This site asks a binder to cover hydrophobic and aromatic side chains while also accommodating a cluster of acidic ones, whose charges are costly to bury without a partner. The target is a nuclear transport factor 2 family protein from Planococcaceae, possibly one domain of it, and the binder is a 76-residue helical minibinder. Every structure and binding verdict here is computed from a modelled interface, not measured.

Target sequence: MKRVWWVFIVSLLVTGSAISTSKVSTSSNNEAETIIHQYINYITSKKWNEYVDLFHYDSEVHEDLLLYLNDQKNQFNREGIHGIQDMKLVSMEVTSDLEFSSKGDEVYDVLLDMKVHKPSEFYENGVSRHMFVFNRTSEGLQLETVYYKGVVQEN

Starting binder: NKPKSDAEQPLYEKLKANLKNFIEQMLEVMKEADADESISDEEVQKRMLAVYRRYLKEAAGIELLIQFVKEMEAQQ

Folding the sequences together gives this model.
């Protein structure tokens, strides 16, 4: 029984996370919405320090991300994330997708309407779906990661 | 000059190392739970969830770095 524990654990992590997140989801919509608007504002305003700070990465990853974000060639070319001209929150709701609901304490299915200077594999014009993964910490709700799910309406 | 392969290779190695660390940490939690039956199922689950979430967070950061490097290379 104990020797097959790790196979069971993958299933239990999914089940356990879904159970835990269902108890917390209703009390934090305003908090999550505030962070999503910060995410939008920091990207569109090119405030890269504040953007990376949202995720609380280890210092090595944090520094490497800032090196790429603040590189003068990347900023000048206005491509990729630097090419996002506008981004608007269309909708947000707690995800019903059990695969994603297991990845954090609160997971939101978010639609963002983007205007992009040079569309690319990672950034497209129109409305796209993003899963915003949050965890509850002693300091409050914290953004852990965002998953891109693709364009749902082209512009 | 070869900026593309020099920039990408270390990031893929970091992603592999993060996966290896996740597997090792998960196996260590299982080994601890097998060796000490006084640890509750709830505590084991909490420890495994923490290992999984740390893995996801670090993977997401490294993947974002890879995405940025690919975007830079596509501009050349």
């Amino acid at each position: 029984m104990k020797r097959v524990w790790w196979v069971f654990i993958v299933s239990l992590l999914v089940t356990g996370s879904a159970i835990s997140t269902s108890k917390v989801s209703t009390s934090s919509n305003n908090e999550a919405e505030t962070i999503i608007h910060q995410y939008i504002n920091y990207i569109t305003s090119k405030k890269w320090n504040e953007y990376v700070d949202l995720f609380h990465y280890d210092s090595e990853v944090h520094e490497d991300l800032l090196l790429y974000l603040n590189d003068q060639k990347n900023q000048f070319n206005r491509e990729g994330i630097h090419g996002i001209q506008d981004m608007k929150l269309v909708s947000m709701e707690v995800t019903s997708d059990l695969e994603f609901s297991s990845k954090g304490d609160e997971v939101y299915d978010v639609l963002l309407d983007m205007k992009v200077h040079k569309p690319s594999e990672f950034y497209e014009n129109g409305v796209s779906r993003h899963m915003f993964v949050f965890n509850r910490t002693s300091e409050g709700l914290q953004l852990e990661t965002v998953y891109y799910k693709g364009v749902v309406q082209e512009n | 000059n070869k900026p593309k392969s020099d920039a990408e290779q270390p990031l893929y190695e970091k992603l592999k190392a993060n996966l290896k660390n996740f597997i090792e940490q998960m196996l260590e939690v299982m080994k601890e739970a097998d060796a000490d039956e006084s640890i509750s199922d709830e505590e084991v689950q909490k420890r495994m969830l923490a290992v999984y979430r740390r893995y996801l967070k670090e993977a997401a950061g490294i993947e974002l770095l890879i995405q940025f490097v690919k975007e830079m290379e596509a501009q050349q």

Each design makes one substitution in the baseline, meaning the best binder so far.

## Design 1: Y52->D

In this model, Y52->D appears to leave the binder far worse at binding the target. Y52, on binder helix 2, only grazes target K103, yet with aspartate the binder cannot be placed reliably. The ring may matter more than that light contact suggests, perhaps by supporting the binder's own structure. Tyrosine stays.

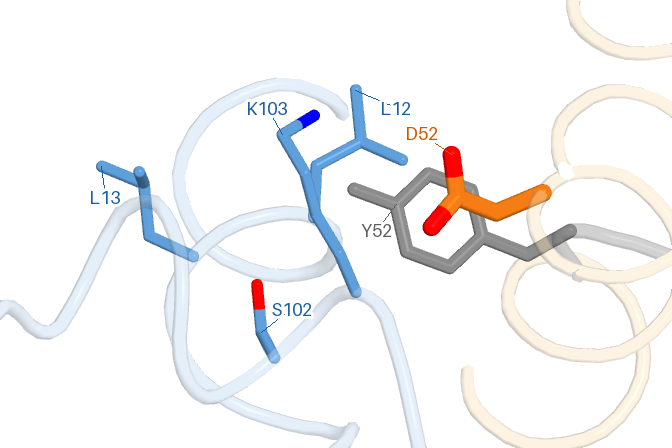
Y52->D near target L13, S102 and K103, with the old side chain gray, the new one orange and target residues blue. Only one of the repeated predictions is pictured each time, with dashes for its possible hydrogen bonds; some don't hold up in repeat predictions, and the text doesn't count them.

## Design 2: Q67->F

In the Q67->F variant, predicted binding is weaker than in the baseline. Q67, on helix 2, rests against target F122 and hydrogen-bonds to target Y123. Phenylalanine cannot make that bond, which may explain the loss, though the variant's pose is too uncertain to tell. Glutamine is retained.

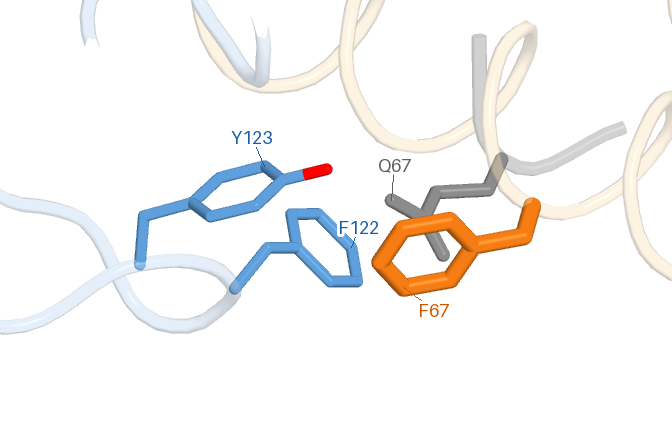
Q67->F beside target F122 and Y123.

## Design 3: V69->M

V69->M is expected to lower affinity sharply. This helix 2 valine just brushes target Y68, and the methionine variant has no dependable pose. A longer side chain may not fit beside that ring, and the baseline is unchanged.

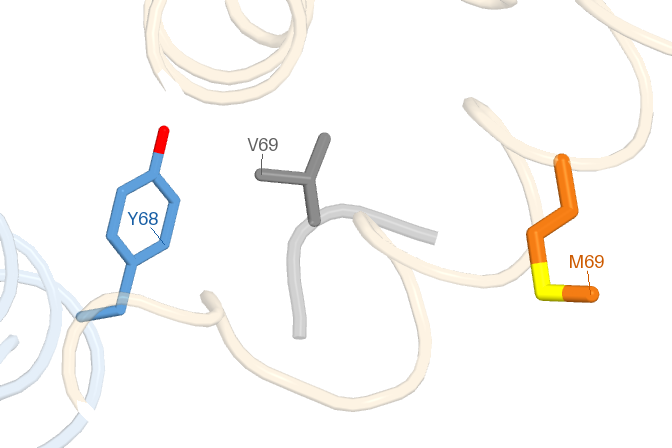
V69->M near target Y68, with the variant laid onto the earlier design's pose.

## Design 4: K14->R

K14->R appears to make the modelled binder better at binding. On helix 1, lysine forms salt bridges with target E60 and D64, while arginine keeps the D64 bridge and lies against E60. Its broad, flat charged group may cover this acidic patch better. R14 is carried forward.

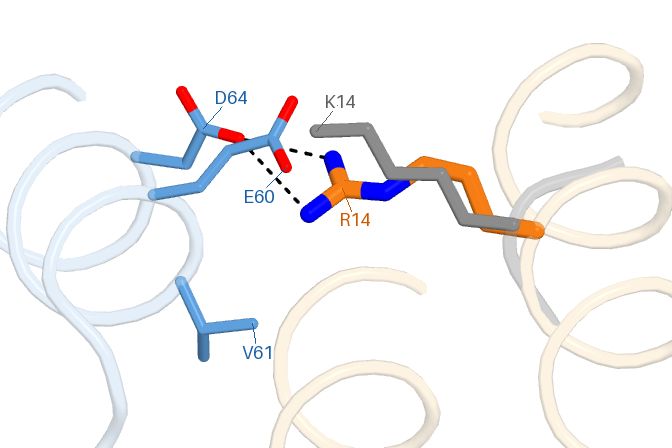
K14->R beside target E60, V61 and D64.

## Design 5: E37->D

With E37->D, computed binding is weaker than in the baseline. The loop glutamate lightly touches target R3, whereas aspartate, with the same charge but less reach, holds no lasting contact. Binder R14 gains a salt bridge to target E60 and binder L27 meets target W6, but these apparently do not compensate. E37 stays.

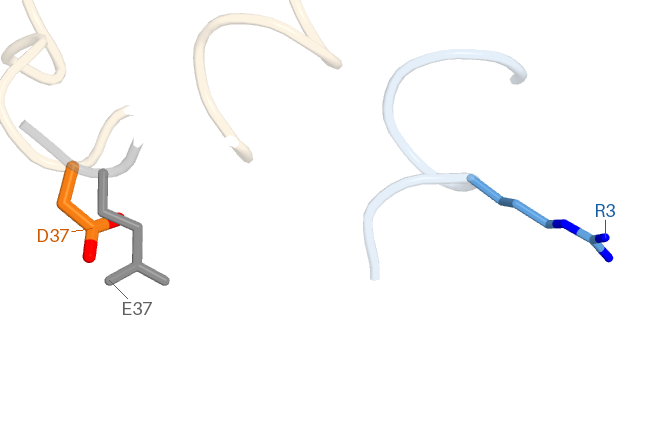
E37->D near target R3.

## Design 6: M48->Y

M48->Y is expected to reduce affinity. The helix 2 methionine nestles against target V7, F8 and S11, while tyrosine keeps only F8. A flexible chain probably follows this surface better than a rigid ring. Although binder K57 gains packing against target E144, the substitution is dropped.

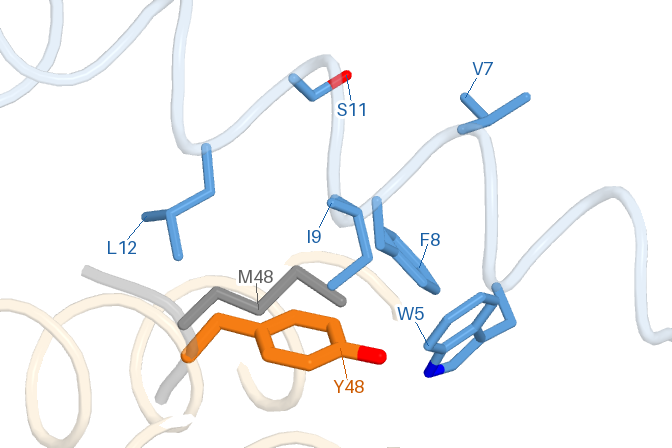
M48->Y among target residues including V7, F8 and S11.

## Design 7: E58->R

In the model, E58->R leaves the binder better at binding. The helix 2 glutamate sits against target D58, putting like charges together, and arginine turns that pairing into a salt bridge, the likely source of the gain. Binder R14 also bridges to target E60, and binder K57 gains a hydrogen bond to the backbone of target F55. R58 joins R14 in the baseline.

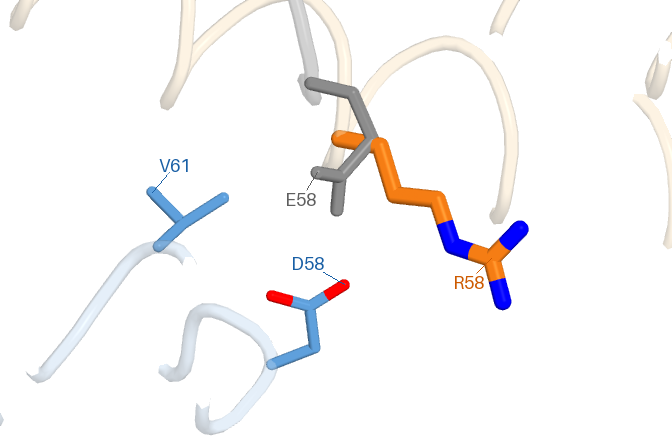
E58->R beside target D58 and V61.

## Design 8: K46->A

In the K46->A variant, predicted binding is about as strong as in the baseline. Neither residue at this helix 2 position steadily touches the target, which fits the neutral result. Elsewhere, binder M48 gains contact with target V7 and binder R58 bridges to target E60, while binder F68 loses target I81. The baseline keeps K46.

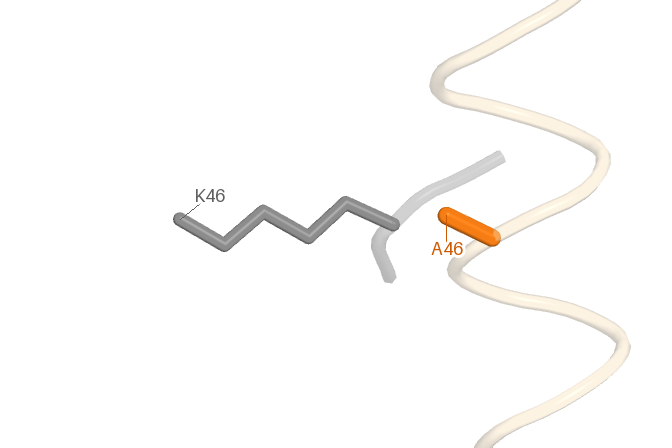
K46->A, with no target residue close enough to be drawn.

## Design 9: Y52->M

Y52->M is expected to cost a great deal of affinity. In this baseline the tyrosine leans on target L13, and the methionine variant has no trustworthy pose. Since a charged and a hydrophobic replacement both fare badly, the position seems to need something particular to tyrosine, such as its ring or hydroxyl. Y52 remains.

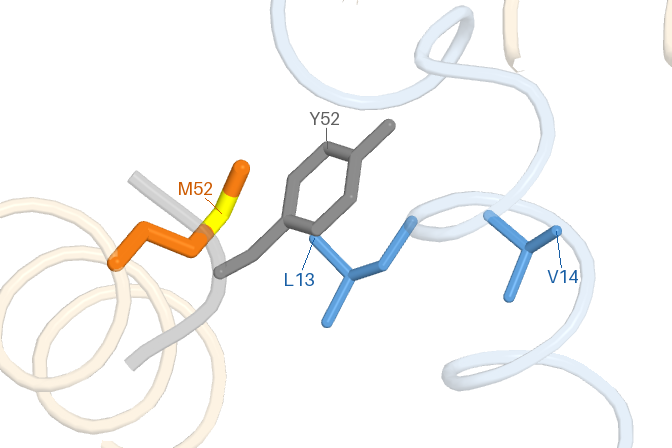
Y52->M near target L13 and V14, with the variant laid onto the earlier design's pose.

## Design 10: R53->H

R53->H appears to leave the binder worse at binding in the model. From helix 2, arginine forms a salt bridge with target D105 and touches target N135. Histidine, shorter and mostly uncharged, keeps neither contact, which likely explains the decline. Binder A60 also loses target T145, and gains at binder M26, M48 and R58 do not make up the difference. Arginine stays.

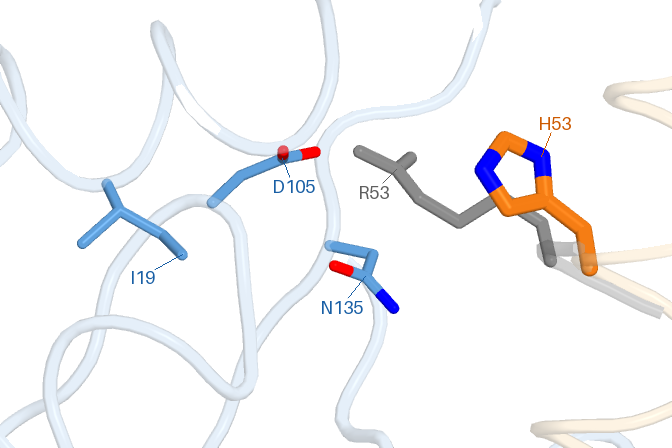
R53->H near target I19, D105 and N135.

## Design 11: M72->K

With M72->K, modelled binding is stronger than in the baseline. Both side chains, late in helix 2, only skim target Y68 and N74, so the contacts do not explain the improvement. K72 is carried forward with R14 and R58.

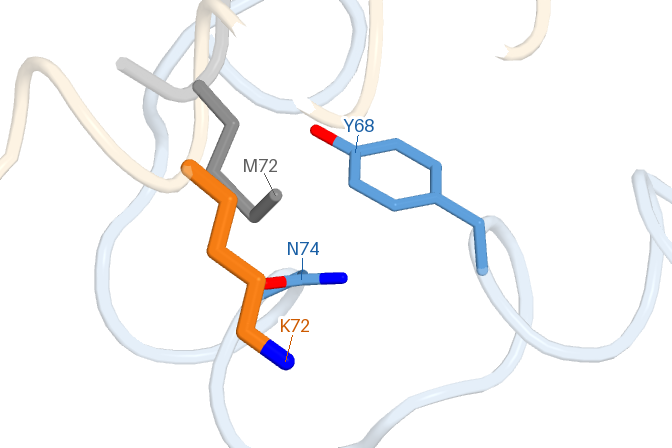
M72->K near target Y68 and N74.

## Design 12: V69->A

V69->A is expected to raise affinity. Valine has no persistent target contact in this baseline, but the smaller alanine settles against target Y68. Binder L65 now reaches that ring too, and binder Q75 meets target Q75. Trimming the side chain may let the helix sit closer, consistent with methionine's poor showing, and alanine also suits a helix better than valine does. A69 enters the baseline.

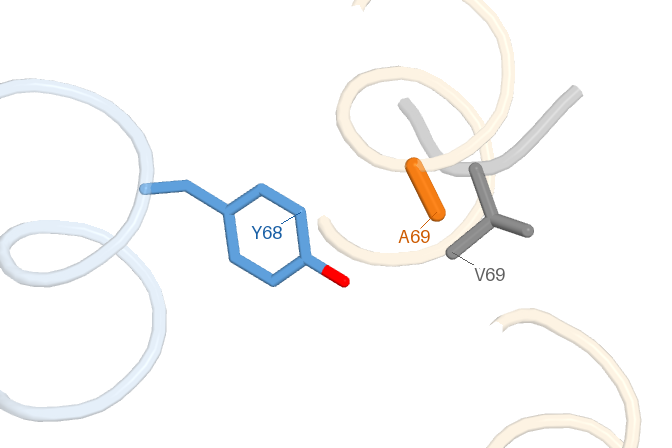
V69->A beside target Y68.

## Design 13: L56->W

In this model, L56->W makes the binder worse at binding. Either residue on helix 2 lies against target K103, but with tryptophan the hydrogen bonds from binder Y52 to target K103 and from binder R53 to target N135 disappear. The bulky ring seems to disturb its neighbours without finding a new partner. Leucine is kept.

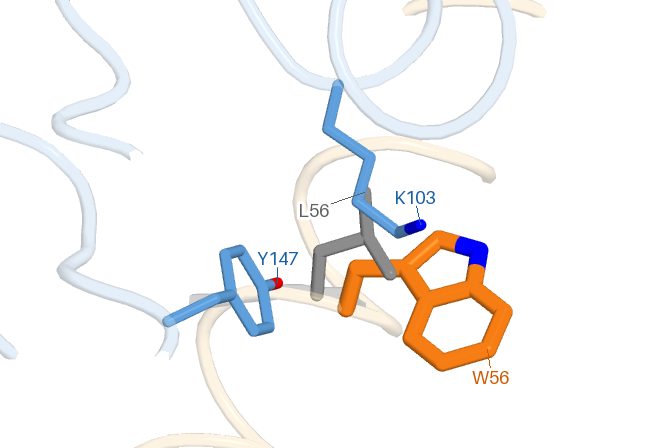
L56->W near target K103 and Y147.

## Design 14: L65->W

In the L65->W variant, predicted binding is far weaker than in the baseline. This helix 2 leucine fits against target D64, L65 and Y68, and with tryptophan no reliable pose emerges. The space is probably too tight for an indole ring, so the baseline stands.

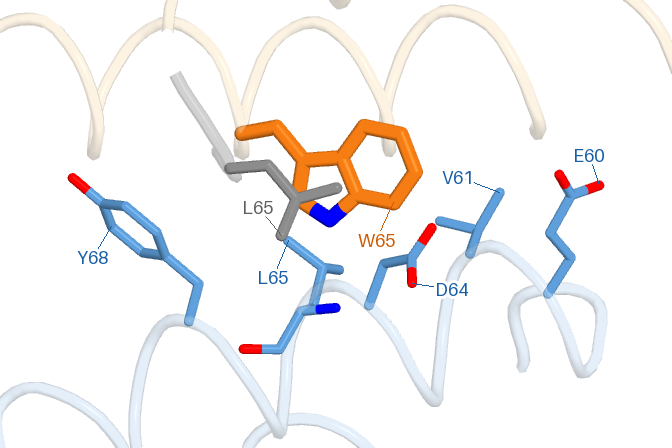
Binder L65->W among target E60, V61, D64, L65 and Y68.

## Design 15: A69->F

A69->F is expected to lower affinity. Phenylalanine loses alanine's contact with target Y68 and finds no stable replacement, and binder L65 leaves that ring too. Other contacts rearrange: binder Q67, for example, trades packing against target H82 for a hydrogen bond to target Y123. As with valine and methionine, extra bulk here seems to hinder a close approach. Alanine stays.

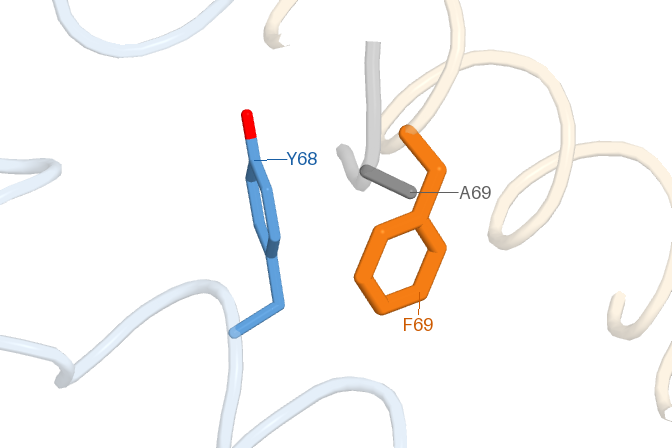
A69->F near target Y68.

## Design 16: E71->N

E71->N appears to leave the modelled binder worse at binding. On helix 2, glutamate lies against target F76, H82 and F122, hydrogen-bonds to both the side chain and backbone of H82, and makes a backbone hydrogen bond with target Q75. Asparagine merely grazes target F76, probably lacking the reach and charge to hold this network. E71 is retained.

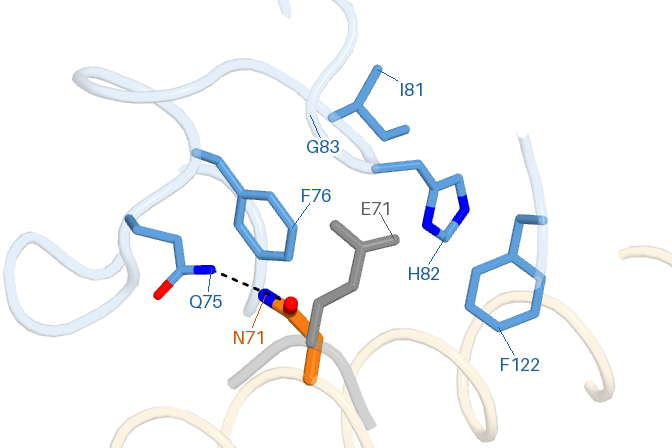
E71->N among target residues including Q75, F76, H82 and F122.

## What this target wants

The best design overall carries K14->R, E58->R, V69->A and M72->K. It is predicted to bind far better than the starting binder, and its interface is modelled with confidence.

Final binder: NKPKSDAEQPLYERLKANLKNFIEQMLEVMKEADADESISDEEVQKRMLAVYRRYLKRAAGIELLIQFAKEKEAQQ

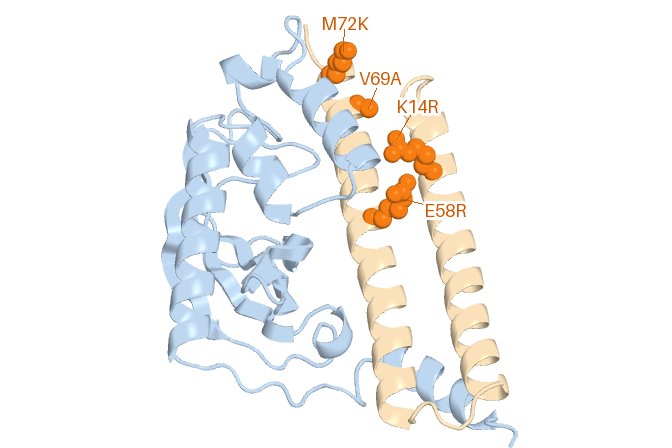
The final complex, with the target pale blue, the binder pale orange and side chains that differ from the start shown as orange spheres.

The predictions favor long, positively charged side chains opposite the target's acids. Binder R14 pairs with target E60 and D64 from helix 1, while helix 2 carries most of the interface: R53 meets target D105, K57 meets target E144, and R58 meets target D58 and E60.

Further along helix 2, they favor a close hydrophobic fit. Binder L64, L65 and F68 gather around target L65, and a small alanine at binder position 69 sits against target Y68. The roles of binder K57, L64 and F68 are inferred from contacts alone, since none is substituted. The models also prefer keeping the binder's tyrosine at 52, flexible methionine at 48, glutamine at 67 and glutamates at 37 and 71, and they favor lysine at 72 for no evident contact reason.

What the predictions disfavor is an acid facing target D58, shorter side chains at binder positions 37, 53 and 71, and large rings at 48, 56, 65, 67 and 69. The steepest predicted losses come from replacing binder Y52, or from placing tryptophan at 65 or methionine at 69. On this surface, matching charge and shape fares better than adding hydrophobic bulk.